A minibinder against a staphylococcal YerC/YecD protein

The starting design is a helical minibinder of 79 residues, modelled with its first helix lying against a YerC/YecD family TrpR-related protein from Staphylococcus. Nothing here is measured: the complexes are predicted, and effects on binding are inferred from how their interfaces score.

Target sequence: MKGKITIVRNNEKNINRLFNVIISINNLDECSSFFNALCTDKEIKALAQRLAIAERILHGYTYSAIEKELLTSTLTISRVKRTIEYGDENFLDFLNRINKFI

Starting binder: SEEKLDASHYAILLLNMVLNVKNGIPVNVSPLKKAIIKEKEGKYPPPEEIAKRPVFKRAEKILKEDPELAEKVKKVLSQ

Predicted complex (target, then binder):
């Protein structure tokens, strides 16, 4: 029990450290360098696609429109929609705040 | 496409509109208004399915706690 709790706490510390480092990014060049160093091209594209899907859901795009524009599946769209609906309230509030520039 | 907004999507658009009005952010309500018209015409999505959604319940709570906001939202949807 204690050994597993320590491992979980260390993993949580690493994740929190990652988030705090991301918050410290000051511009697009730094952000690009950071993510390209730590992520594969495929991982970055997947994150960008999920964000693009979330934004279109907020604008009332149909599943068909999103599938065609982003070349994605109904399953992927449904997963993003569930994250908006059932996930952390901060995510929808964040999307709402940044939405004014879309 | 003839694809209809399901209850989950309808509720998300409603909450997003409520938040936009609350924060003074311009909002395009056209997709939501079209969905409301289709709901009235064909009962889709079913009102009871919309009412179950966590984001719909959150929208209701915000409006209940802020009557001035509720009136602003009503005016936006009536335009």
């Amino acid at each position: 029990m204690k050994g597993k709790i320590t491992i979980v706490r260390n993993n949580e510390k690493n994740i929190n450290r990652l988030f705090n480092v991301i918050i410290s990014i000051n511009n697009l060049d730094e952000c690009s360098s950071f993510f390209n160093a730590l992520c594969t091209d495929k991982e970055i594209k997947a994150l960008a696609q999920r964000l693009a899907i979330a934004e279109r859901i907020l604008h009332g795009y149909t599943y068909s429109a999103i599938e065609k524009e982003l070349l994605t599946s109904t399953l992927t769209i449904s997963r993003v929609k569930r994250t908006i609906e059932y996930g952390d309230e901060n995510f929808l509030d964040f999307l709402n705040r940044i939405n004014k520039f879309i | 496409s003839e694809e209809k907004l399901d209850a989950s999507h309808y509720a998300i658009l409603l909450l997003n509109m409520v938040l936009n009005v609350k924060n003074g952010i311009p909002v395009n309500v056209s997709p939501l208004k079209k969905a409301i018209i289709k709901e009235k015409e064909g009962k889709y999505p079913p009102p009871e399915e919309i009412a179950k959604r966590p984001v719909f319940k959150r929208a209701e709570k915000i409006l209940k706690e802020d009557p001035e906001l509720a009136e602003k939202v009503k005016k936006v949807l009536s335009q």

Along binder helix 1, His9, Ile12 and Leu13 cover a patch around target Ile57, Leu58 and Ile84, while Leu15, Asn16, Leu19 and Asn20 reach toward target Leu92 and Asn96. Binder helix 4 and the loop before it meet an acidic stretch containing target Glu85, Glu89 and Asp93, and the binder's N-terminal loop lies by target Thr62. Each step makes replacements in the binder and is compared with the template, meaning the best design so far.

1. The first step is Glu3→Arg + His9→Gln + Ile12→Met + Leu15→Asp. Glu3 hydrogen-bonds to target Tyr63 and Ser64, and His9 to the backbone of target Ile57; Ile12 sits among target Ile57, Lys81 and Ile84, and Leu15 touches target Leu92. The variant scores far below the template and has no reliable docked position. A carboxylate facing a leucine is a plausible cost, but the replacements cannot be separated.

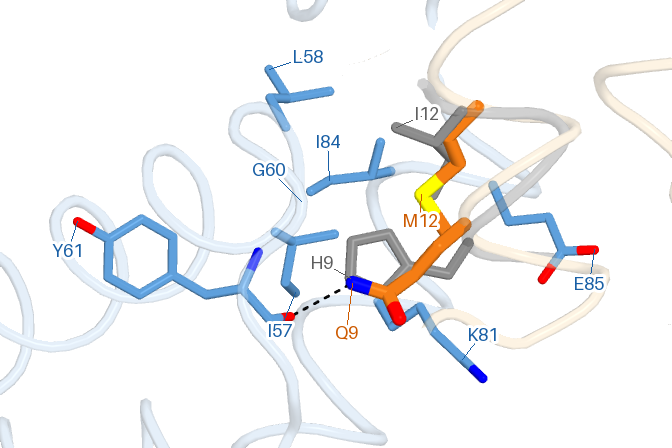
Ile12→Met and His9→Gln near target Ile57, Lys81 and Ile84, with old side chains gray, new ones orange and target residues blue. Here and below, any dashes link polar atoms that lie close in one sampled model; the text counts only contacts that most of the models share.

2. Asn16→Trp changes a helix 1 residue that rests on target Leu58 and hydrogen-bonds to target Asn96. It ranks higher and becomes the template. The indole gives up those hydrogen bonds but spreads over target Leu58, Leu92, Leu95 and Asn96, while binder Leu19 and Ile25 pick up contacts nearby. Covering this cluster of leucines is probably worth more than the polar bonds of a small amide.

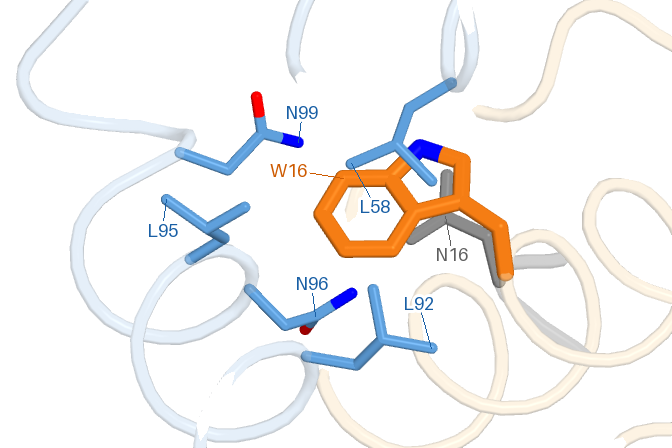
Asn16→Trp with target Leu58, Leu92, Leu95 and Asn96.

3. Next comes Leu5→Ala + His9→Leu + Ile25→Met + Arg58→Ala. Leu5 grazes target Gly60, His9 bonds to the backbone of target Ile57, Ile25 lies on target Asn96 and Asn99, and Arg58 forms salt bridges with target Glu89 and Asp93. The set is predicted to be severely damaging. No trustworthy complex emerges, perhaps because polar anchors are removed from helices 1 and 4 at once.

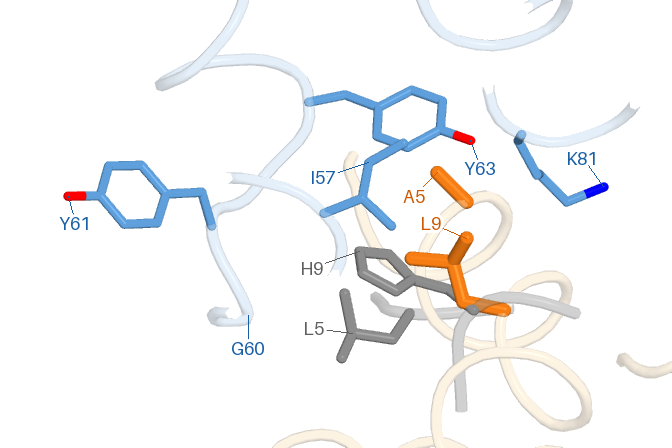
His9→Leu and Leu5→Ala beside target Ile57, Gly60 and Lys81.

4. Glu3→Asp + Leu19→Met + Asn20→Ser + Ile25→Lys alters helix 1 and its flanking loops. Glu3 hydrogen-bonds along target Thr62 to Ser64, Leu19 touches target Leu92, Asn20 bonds to target Asn96, and Ile25 lies on target Asn96 and Asn99. This design scores above the template, and all four replacements are carried forward. Asp3 keeps only a contact with target Thr62, but Met19 stretches across target Leu92, Asp93 and Asn96, and Ser20 preserves the bond to Asn96. Lys25 hydrogen-bonds to the backbone of target Arg97 and Asn99, and binder Pro26 settles onto target Phe101 and Ile102. A lysine suits the free carbonyls at the end of a helix, so the gain may come from engaging the target's tail, though no replacement is isolated.

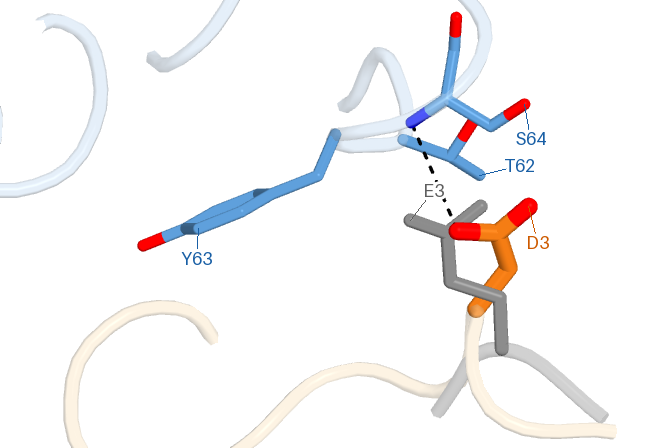
Glu3→Asp beside target Thr62, Tyr63 and Ser64.

5. Arg58→Ala is now made alone, at the helix 4 residue that lies against target Glu89 and pairs with target Asp93. The variant ranks much lower. Alanine only brushes target Leu92, and helix 1 is affected too, with binder Leu13 losing target Leu58 and Gly60, and Trp16 losing target Leu92. The arginine seems both to complement the acidic patch and to help hold the binder's orientation.

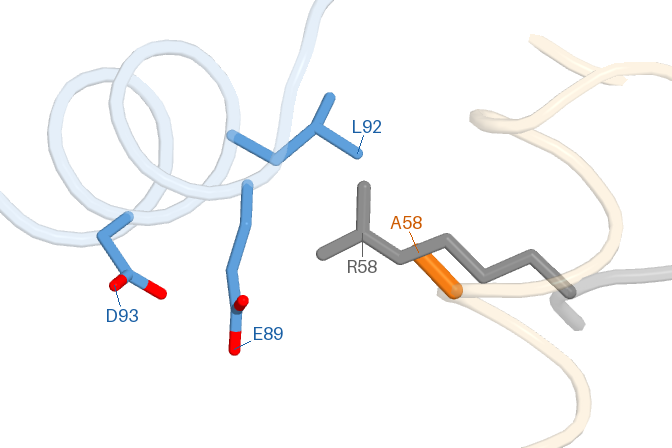
Arg58→Ala with target Glu89, Leu92 and Asp93.

6. Val55→Leu lengthens a helix 4 side chain that contacts target Glu85. The replacement is predicted to be advantageous and joins the template. Leu55 reaches target Ile84 as well as Glu85, and binder Ile12 regains a contact with target Ile57 that it had at the start. The extra carbon probably fills space beside Ile12, linking the nonpolar surfaces of the two binder helices.

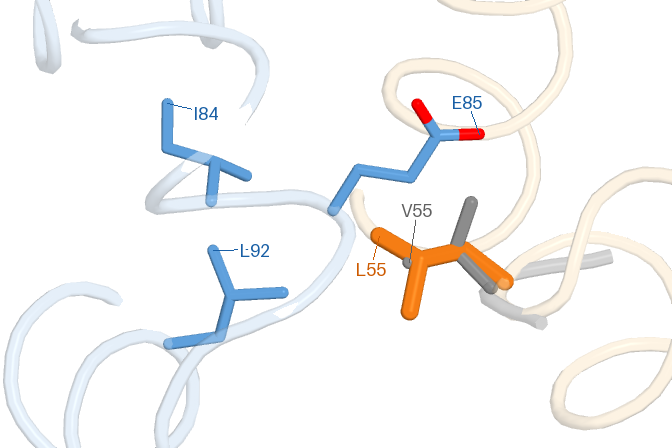
Val55→Leu with target Ile84, Glu85 and Leu92.

7. This step combines Leu13→Thr + Val27→Thr + Asn28→Trp + Arg58→Lys. Leu13 covers target Leu58 and Gly60, loop residues Val27 and Asn28 skim target Ile102, and Arg58 pairs with both target Glu89 and Asp93. It scores well below the template. Thr13 hardly reaches its patch, Thr27 and Trp28 find no lasting partner, and Lys58 pairs with Glu89 alone. Lost nonpolar cover and an amine that spans less than a guanidinium may both contribute.

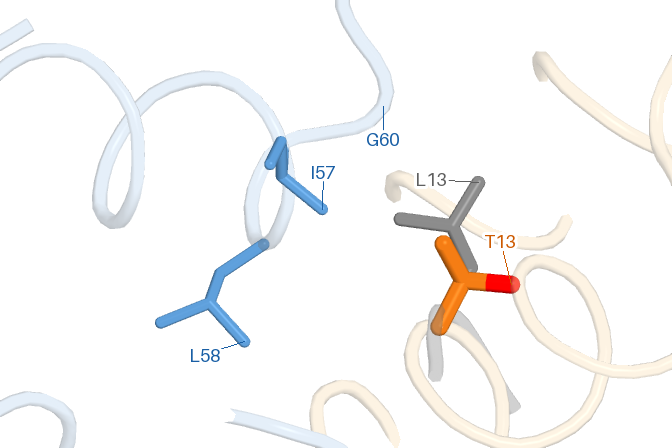
Leu13→Thr near target Ile57, Leu58 and Gly60.

8. In Met19→Ile + Lys25→Arg + Asn28→Asp + Arg58→Met, the old methionine spans target Leu92, Asp93 and Asn96, and the lysine bonds to the backbone of target Arg97. Asn28 grazes target His59 and Ile102, and Arg58 holds its salt bridges. The result ranks far lower. Ile19 retains only target Asn96, Arg25 bonds instead to the backbone of target Asn96 and Asn99, and Asp28 makes no stable contact. Met58 touches target Glu89 but cannot pair with its charge, a likely part of the cost given step 5.

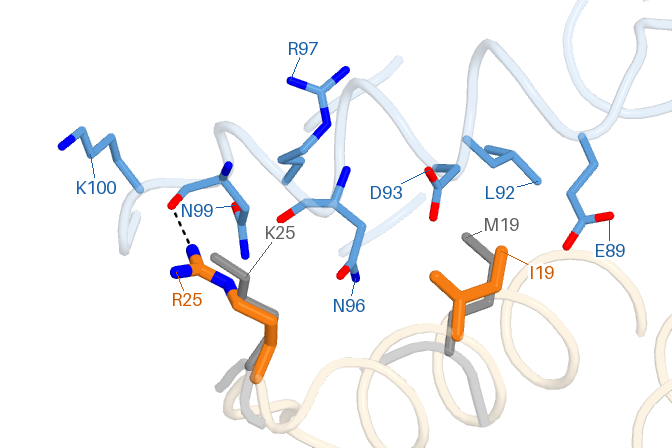
Met19→Ile and Lys25→Arg with target Leu92, Asp93, Asn96, Arg97 and Asn99.

9. Ser8→Asn + Arg53→Asn + Pro54→Tyr + Arg58→Tyr changes the face opposite the target's acids. Ser8 hydrogen-bonds to target Glu85, Arg53 and Pro54 engage target Glu85 and Tyr86, and Arg58 pairs with target Glu89 and Asp93. The combination is predicted to be very damaging, and the binder cannot be placed with confidence. Removing both arginines plausibly leaves those acids without countercharges.

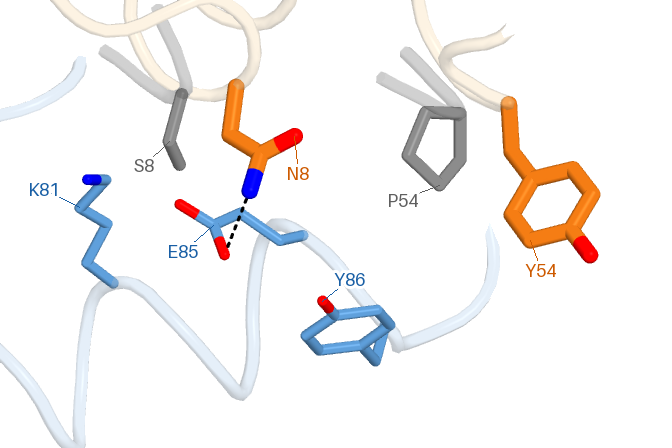
Ser8→Asn and Pro54→Tyr near target Lys81, Glu85 and Tyr86.

10. The replacements here are Ser8→Glu + Met19→Arg + Asn23→Tyr + Pro26→Gln. Ser8 bonds to target Glu85, Met19 covers target Leu92, Asp93 and Asn96, Asn23 bonds to target Asn96, and Pro26 lies along target Lys100 to Ile102. The variant scores far below the template. New salt bridges do form, from Glu8 to target Lys81 and from Arg19 to target Glu89 and Asp93. However, Glu8 sits close to the like charge of target Glu85, Tyr23 makes only glancing contact, and Gln26 lets go of the tail. Together these losses appear to outweigh the added ion pairs.

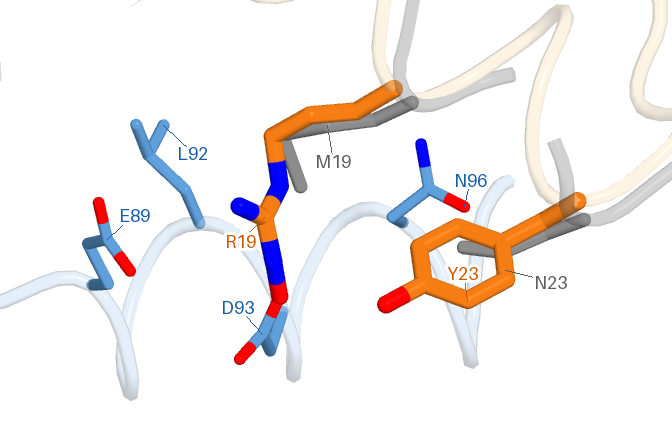
Met19→Arg and Asn23→Tyr with target Glu89, Leu92, Asp93 and Asn96.

11. His9→Gln, on its own, replaces the ring that rests on target Ile57 and hydrogen-bonds to its backbone. It ranks lower than the template. Gln9 keeps neither interaction and merely brushes target Lys81, while binder Leu13 loses target Leu58 and Trp16 loses target Leu92. Glutamine can also donate a hydrogen bond, so the flat, rigid shape of the imidazole is probably what matters.

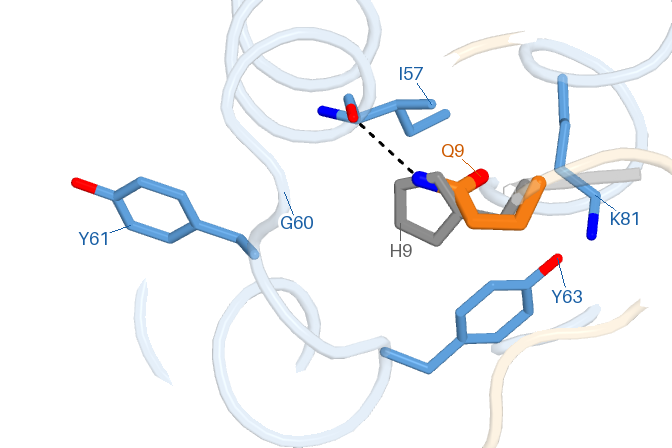
His9→Gln beside target Ile57, Gly60 and Lys81.

12. Asp3→Gln + Asn23→Asp + Arg53→Lys + Pro54→Lys follows. Asp3 touches target Thr62, Asn23 bonds to target Asn96, and Arg53 and Pro54 sit against target Glu85 and Tyr86. The design ranks much lower, with no dependable pose from which to read contacts. Added positive charge near the acids is apparently not enough, and losing a proline at the start of helix 4 may matter.

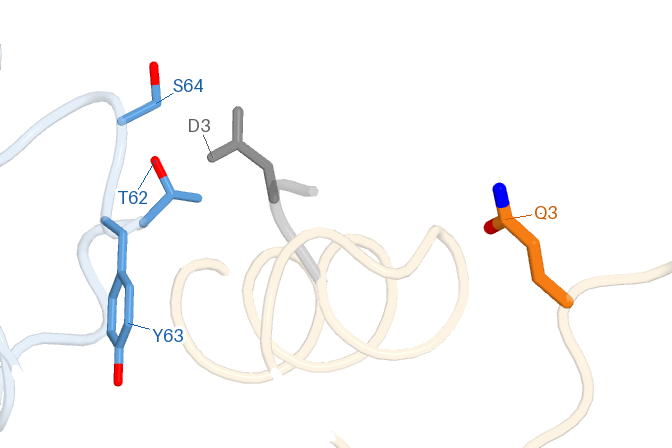
Asp3→Gln near target Thr62, Tyr63 and Ser64, with the variant laid onto the template's pose.

13. Trp16→Val exchanges the side chain that contacts target Leu58, Leu92, Leu95, Asn96 and Asn99. This is predicted to be strongly damaging. Valine reaches only target Leu58, and binder Pro26 loses its backbone bond to target Asn99 and its contact with Phe101. Taken with step 2, this suggests that the site needs a broad side chain, and that being nonpolar is not sufficient.

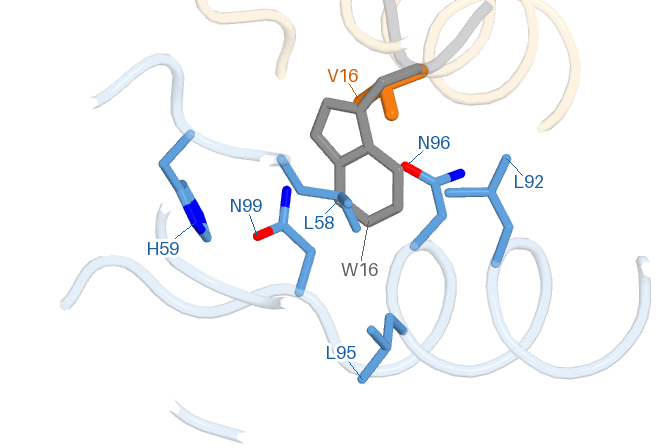
Trp16→Val with target Leu58, Leu92, Leu95, Asn96 and Asn99.

14. The next set is Leu13→Ala + Trp16→Asn + Asn23→Glu + Arg53→Asn. Leu13 and Trp16 share target Leu58, Asn23 bonds to target Asn96, and Arg53 pairs with target Glu85. It scores far below the template and yields no convincing arrangement of the two chains. Stripping nonpolar bulk from helix 1 while removing a salt bridge is a reasonable explanation, though the shares are unknown.

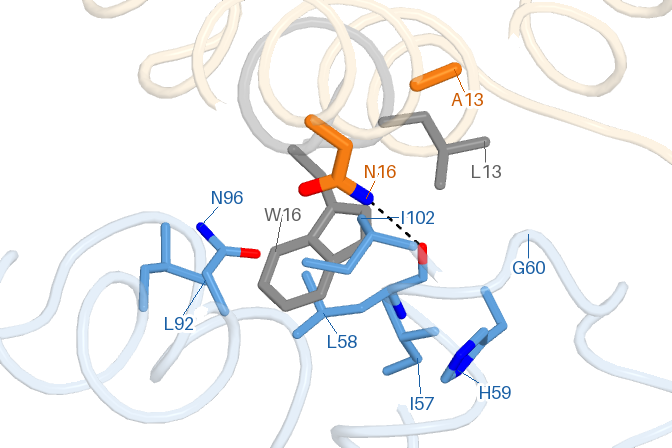
Trp16→Asn and Leu13→Ala near target Leu58, Gly60, Leu92 and Asn96.

15. Leu13→Val + Asn28→Arg + Pro31→Arg + Arg58→Gln extends to helix 2, where Pro31 touches target Gly60. Leu13 covers target Leu58 and Gly60, Asn28 skims target His59 and Ile102, and Arg58 bridges target Glu89 and Asp93. The variant ranks far lower. Arg31 contacts target Gly60 and Tyr61, but Val13, Arg28 and Gln58 scarcely meet the target. Arginines placed elsewhere do not seem to make up for the contacts lost at binder positions 13 and 58.

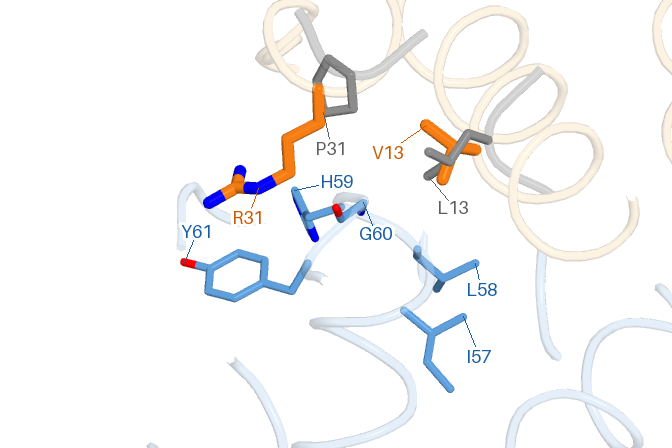
Leu13→Val and Pro31→Arg with target Leu58, Gly60 and Tyr61.

16. In His9→Asp + Leu15→Phe + Pro26→Gly + Asn28→Phe, the histidine is bonded to target Ile57 and the proline lies on the target's tail, while Leu15 and Asn28 lightly touch target Leu92 and His59, respectively. The predicted damage is large. Asp9 pairs with target Lys81, and the phenylalanines make fuller contact with target Leu92 and His59. Yet the bond to Ile57 is gone, Gly26 leaves the tail, and binder Trp16 and Met19 both lose target Leu92, possibly because Phe15 competes for it.

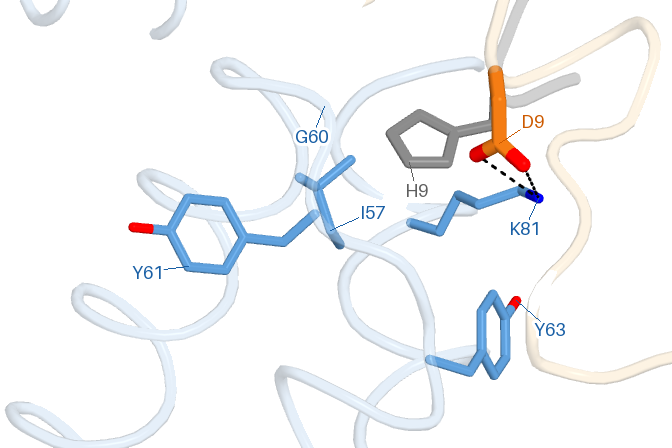
His9→Asp beside target Ile57, Tyr63 and Lys81.

17. Arg53→Tyr replaces the loop residue that forms a salt bridge with target Glu85 and a hydrogen bond with target Tyr86. It scores far below the template. Tyr53 only grazes those partners, and across the interface binder Pro26 loses target Asn99 and Phe101. A neutral ring presumably cannot reproduce the arginine's charge and flexible reach.

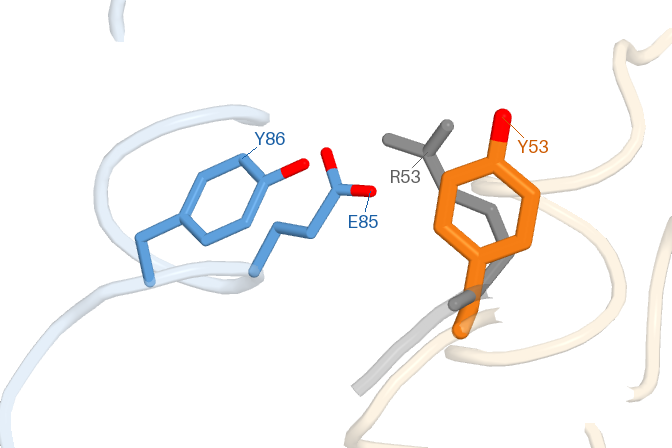
Arg53→Tyr with target Glu85 and Tyr86.

The best design is the template left by step 6, carrying Glu3→Asp + Asn16→Trp + Leu19→Met + Asn20→Ser + Ile25→Lys + Val55→Leu. It ranks far higher than the start, and its interface is predicted with confidence.

Final binder: SEDKLDASHYAILLLWMVMSVKNGKPVNVSPLKKAIIKEKEGKYPPPEEIAKRPLFKRAEKILKEDPELAEKVKKVLSQ

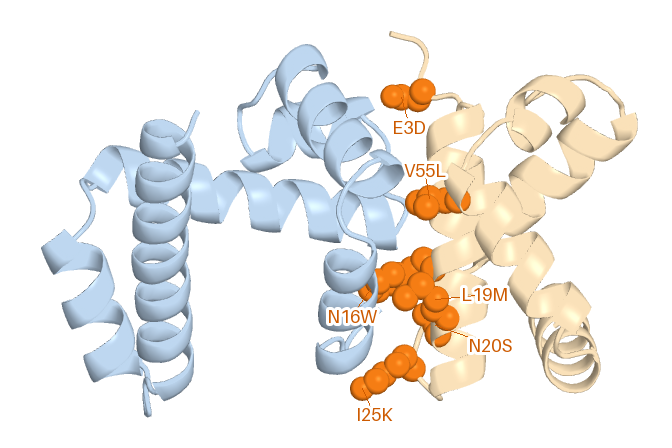
The whole final complex, with the target pale blue, the binder pale orange and side chains that differ from the start as orange spheres.

Against this target, the predictions favor a helix with a nonpolar center and polar anchors around it. Binder position 16 does best with a broad aromatic, tryptophan, over target Leu58, Leu92 and Leu95. Binder Ile12 and Leu13 continue that surface, and leucine at 55 extends it against target Ile84. The best-supported anchors, each tested alone, are histidine at 9 for the backbone of target Ile57, arginine at 53 for target Glu85 and Tyr86, and arginine at 58 for target Glu89 and Asp93.

With less certainty, since the evidence comes from combined replacements, the predictions also favor methionine at 19, small hydrogen-bonding residues at 20 and 23 facing target Asn96, and binder Lys25 and Pro26 against the target's last helical turn and tail. They disfavor shrinking the nonpolar center, removing either arginine, and trading the histidine or the tail contacts for new salt bridges or extra bulk at the rim.